The target was the Rap1a immunity protein domain-containing protein from Terriglobia.

Target sequence: MRHLPRLLMLVTIVSCPAAEQMKVGDLYKMCTSSNQIDKTACSFYVLGVFEGAGLGAGAVRDKSGTFRELKDKPFCVPEGLSSAAMELVVKMKMGEDLAVYPQDREMPAVSFVIGVIVHEFPCQKAN

Starting nanobody (VHH), numbered sequentially along the chain: EVQLVESGGGVVQPGGSLRLSCVASRIPLHRRFLAWYRQTPGNQRDWLATIFHNDYIFYADSVKGRFTVSRDNAKNTVYLQMNSLRPEDTALYYCRDFFHDYWGQGTLVTVSS

All structures and binding effects described here were computed predictions, and none was measured.

## Candidate 1

The replacements F33K and R96I made the nanobody rank far worse than the starting design, which remained the baseline. In CDR1, Phe33 had rested against target Gly115 and Val118, while Arg96 in CDR3 had formed salt bridges with target Asp97 and Asp104. No reliable complex was predicted, and the effects of the two replacements could not be separated.

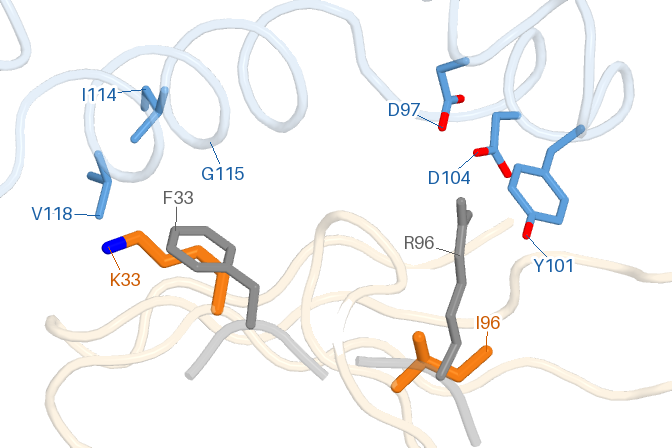
F33K and R96I near target Asp97, Asp104, Gly115 and Val118, with old side chains in gray, new ones in orange and target residues in blue. Dashes in these pictures mark polar contacts in a single prediction; only those that persist from model to model count as bonds in the text.

## Candidate 2

R96N alone also ranked far worse, with no dependable binding geometry. Arginine had reached both target aspartates and lain against target Tyr101. Asparagine is short and neutral, so the loss of charge pairing was a likely cause.

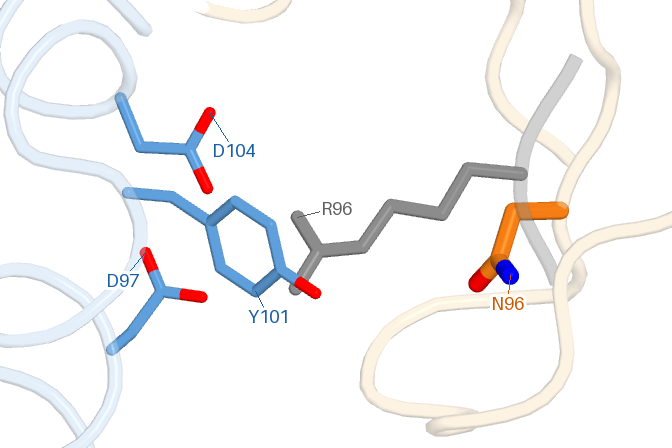
R96N beside target Asp97, Tyr101 and Asp104.

## Candidate 3

With F98Y and F99Y in CDR3, the modelled interaction became far weaker. Phe98 had contacted target Met107 and Phe112, and Phe99 had covered target Gly115, Val116 and His119. The added hydroxyls may have been costly to bury on this largely nonpolar surface, although the variant could not be placed with confidence.

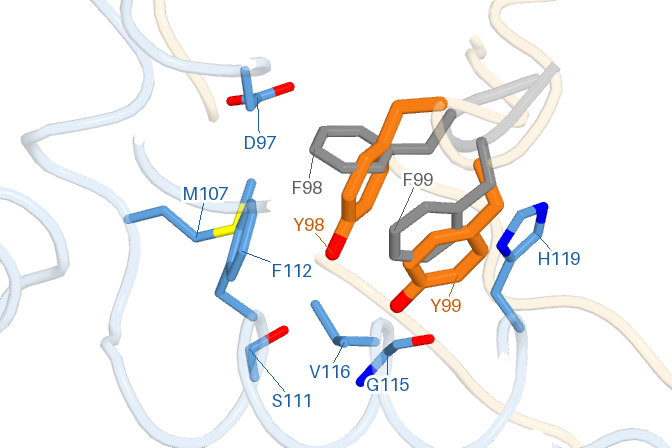
F98Y and F99Y near target Met107, Phe112, Gly115, Val116 and His119.

## Candidate 4

The combination of R31L, D55G and F98L ranked about level with the baseline and was not adopted. Arg31 had only grazed the target loop from Asp72 to Pro74, and Leu31 made no persistent contact, nor did either residue at binder position 55. Leu98 kept target Met107 but lost Phe112, which the binder's Phe99 picked up, possibly in compensation.

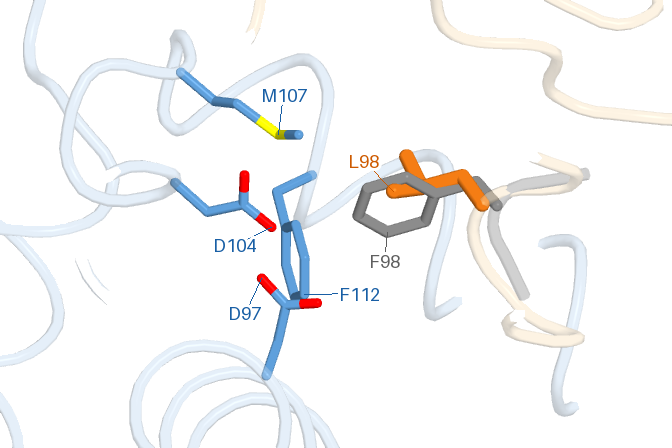
F98L among target Asp97, Asp104, Met107 and Phe112.

## Candidate 5

F98R underperformed in silico and yielded no trustworthy pose. Although the target's aspartates lay nearby, Phe98 had contacted the nonpolar target residues Met107 and Phe112, which probably accommodated a charged group poorly.

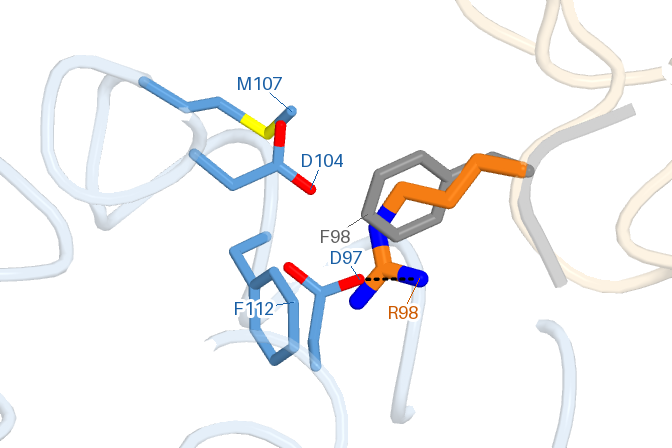
F98R near target Asp97, Asp104, Met107 and Phe112.

## Candidate 6

H53F in CDR2 ranked better and became the baseline. Phe53 touched the same target residues as histidine had, Pro74 and Val118. The gain plausibly came from presenting a more hydrophobic ring to these nonpolar side chains.

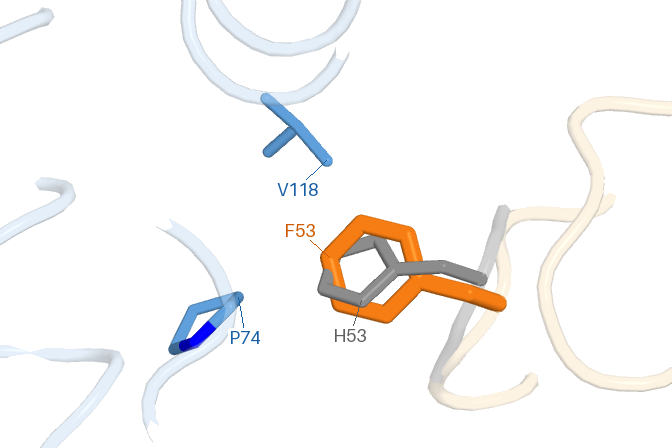
H53F beside target Pro74 and Val118.

## Candidate 7

Adding F33T, F52L and R96F to the H53F baseline weakened the modelled interaction. Thr33 only brushed target Ile114 and Val118, and Leu52 in CDR2 retained target Ile114 but not Ser111. Phe96 had no lasting contact in place of the arginine's salt bridges. Framework Arg45 paired with target Asp104 instead, which may have softened the combined loss.

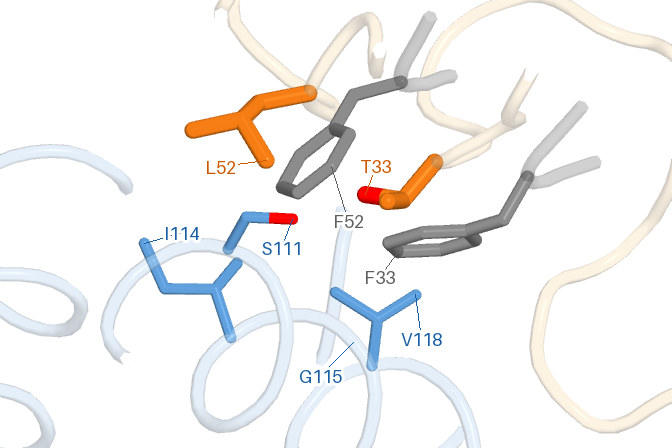
F33T and F52L near target Ser111, Ile114, Gly115 and Val118.

## Candidate 8

Together, F33H, F53E and F98W ranked far worse. His33 kept the old contacts and added a hydrogen bond to the backbone of target Gly115, while Trp98 still met target Met107 and Phe112. Glu53 lost target Pro74 and brought a charge against Val118, and the binder shifted. Either the added polarity or the larger ring could have been responsible.

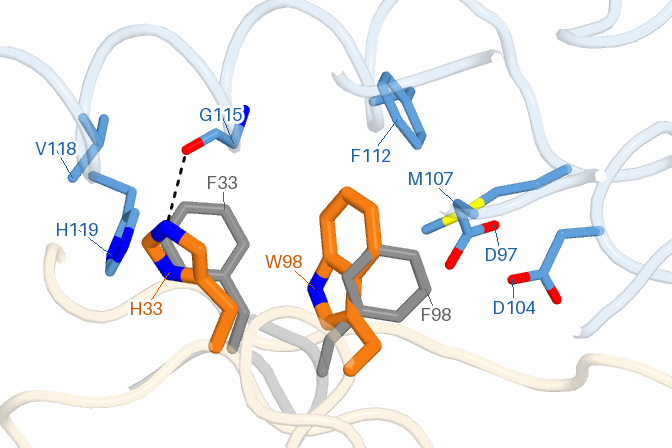
F98W and F33H near target Met107, Phe112, Gly115 and Val118.

## Candidate 9

F33W with H100Y underperformed the baseline in silico. Trp33 kept target Gly115 and exchanged Val118 for Phe112, while Tyr100 in CDR3 lay against target His119 as histidine had. These contacts did not clearly explain the decline.

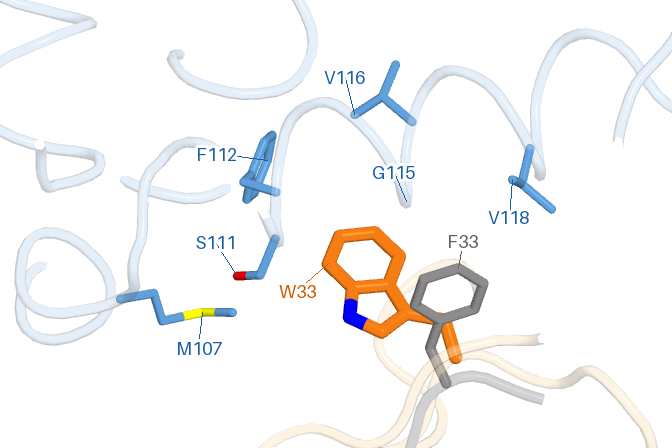
F33W near target Phe112, Gly115 and Val118.

## Candidate 10

Pairing F33W with F99A also ranked worse. Here Trp33 contacted target Ile114 rather than Gly115 and Val118. Ala99 formed a hydrogen bond through its backbone to target His119 but gave up the ring's packing, and binder Asp101 lost contact with target Tyr101. Thinner coverage of the target helix was a possible cause.

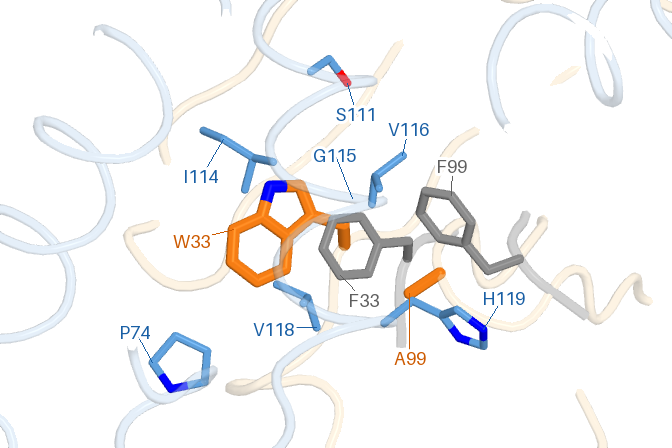
F33W and F99A near target Ile114, Gly115, Val116, Val118 and His119.

## Candidate 11

After F33L, T50S and D101E, the modelled interaction was weaker. Leu33 held target Gly115 but lost Val118, and binder position 50 in CDR2 remained marginal to the interface. Glu101 preserved the hydrogen bond to target Tyr101, but its longer side chain came close to target Asp97. Both charge repulsion and reduced packing may have contributed.

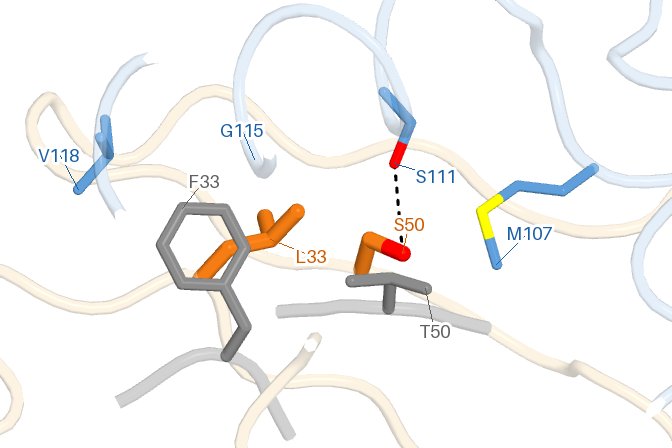
F33L and T50S near target Met107, Ser111, Gly115 and Val118.

## Candidate 12

The candidate carrying F33D, F58Y and R96K ranked far worse, and its placement was uncertain. Phe58 in CDR2 had contacted target Gln21, Pro108, Val110 and Ser111. The replacements added a hydroxyl there, put a charge at a nonpolar contact and removed the arginine that bridged the target aspartates. None could be blamed individually.

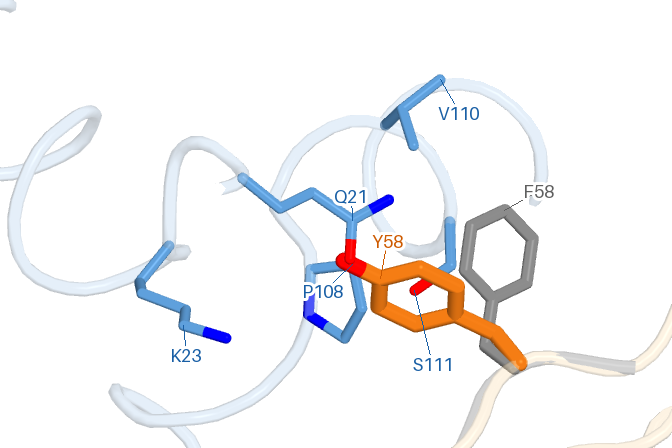
F58Y, with the variant laid onto the earlier design's pose, near target Gln21, Pro108, Val110 and Ser111.

## Candidate 13

H100R and D101L underperformed by a wide margin in silico. His100 had touched target His119, and binder Asp101 had hydrogen-bonded to target Tyr101, a bond that a leucine side chain cannot make. That loss or the more positive CDR3 may have mattered, but no reliable structure emerged to distinguish them.

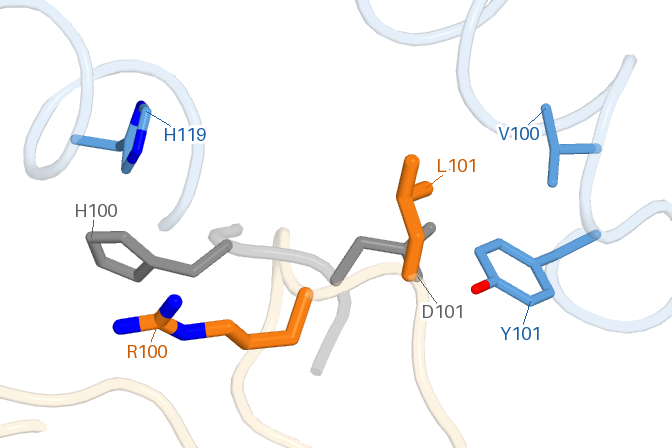
D101L and H100R near target Val100, Tyr101 and His119.

## Candidate 14

On its own, F33K ranked worse. Lys33 donated a hydrogen bond to the backbone of target Ser111 but lost the packing against Gly115 and Val118. The polar bond apparently did not make up for the aromatic surface.

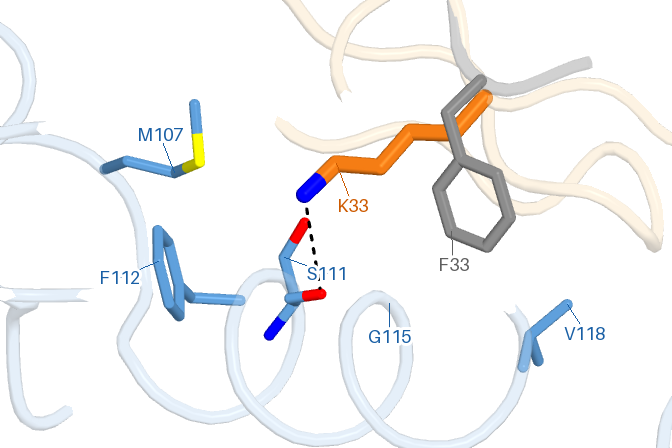
F33K near target Ser111, Gly115 and Val118.

## Candidate 15

F98L alone left the modelled interaction essentially unchanged and was not carried forward. As in candidate 4, Leu98 retained target Met107 and lost Phe112. This suggested that a nonpolar side chain could serve here without being aromatic.

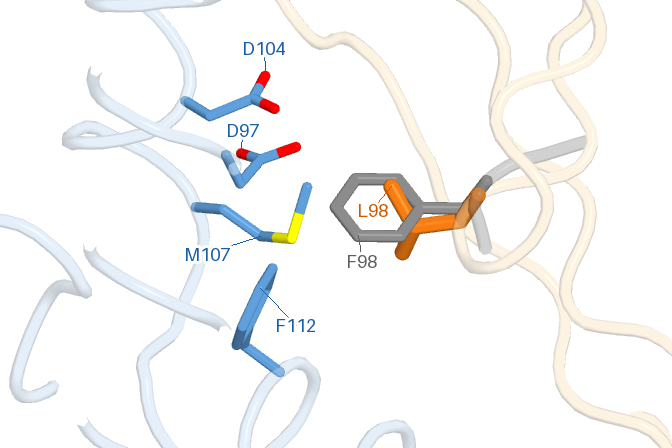
F98L beside target Asp97, Asp104, Met107 and Phe112.

## Candidate 16

The combination of F33W, F52I and F99A ranked far better and became the baseline. Trp33 lay against target Met107 and Gly115 and hydrogen-bonded to the backbone of Ser111. Ile52 kept target Ile114, and Ala99 kept only His119. Binder Phe53 exchanged target Val118 for Ala57 and Phe75.

This design differed from candidate 10 only by F52I, so that replacement reversed the outcome in this background. The smaller, branched side chain may have given Trp33 room to settle against the helix. Whether F52I would help without its partners was not tested.

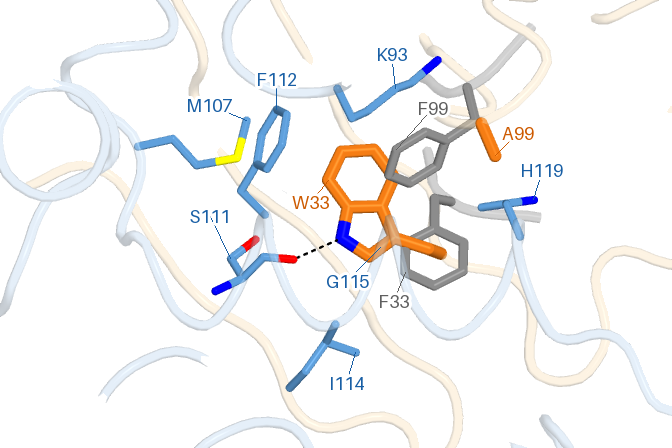
F33W and F99A near target Met107, Ser111, Gly115 and His119.

## Candidate 17

With L29D and F98M added, the design outperformed the new baseline in silico, and both were retained. Binder position 29 in CDR1 had no persistent target contact before or after. Phe98 had been lying against target Phe112, Gly115 and Val116, whereas Met98 contacted Met107 and Phe112. The binder shifted, Trp33 traded target Met107 for Phe112 and Val116, and Arg31 left target Leu70 and Asp72 to hydrogen-bond with His119. Flexible methionine may have fitted better beside Trp33, although its effect was not isolated from that of L29D.

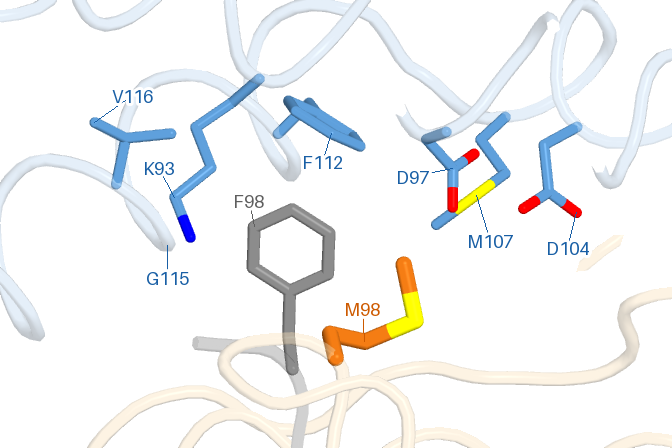
F98M near target Met107, Phe112, Gly115 and Val116.

## Final design and target preferences

Candidate 17 was the best overall and ranked far better than the start. It carried L29D, F33W, F52I, H53F, F98M and F99A, and its interface was predicted with confidence.

Final sequence: EVQLVESGGGVVQPGGSLRLSCVASRIPDHRRWLAWYRQTPGNQRDWLATIIFNDYIFYADSVKGRFTVSRDNAKNTVYLQMNSLRPEDTALYYCRDMAHDYWGQGTLVTVSS

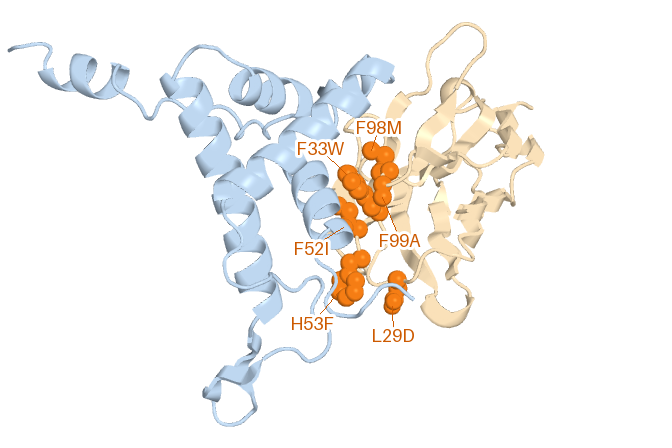
The final complex, with the target in pale blue, the binder in pale orange and side chains that differ from the start as orange spheres.

The predictions favored a charged anchor beside a closely fitted hydrophobic surface. Binder Arg96 supplied the anchor at target Asp97 and Asp104, and every candidate that replaced it ranked lower. Around it, binder Asp101 and Trp103 hydrogen-bonded to target Tyr101, and binder Tyr37 to target Asp104. Binder Trp47 and Phe58 covered the region around target Pro108. Of these, the framework residues were never varied.

Along the target helix from Ser111 to His119 and the neighboring Pro74, the preferred binder residues were an aromatic at 33, phenylalanine at 53 and a nonpolar side chain such as methionine, phenylalanine or leucine at 98. Trp33 and Ala99 were favored only in the company of Ile52, suggesting that these side chains should be sized together. The predictions disfavored positive charge at binder position 33 or 98. With less certainty, because the evidence came from combined replacements, they also argued against acidic residues at 33 or 53, tyrosines at 98 and 99, and replacing Asp101.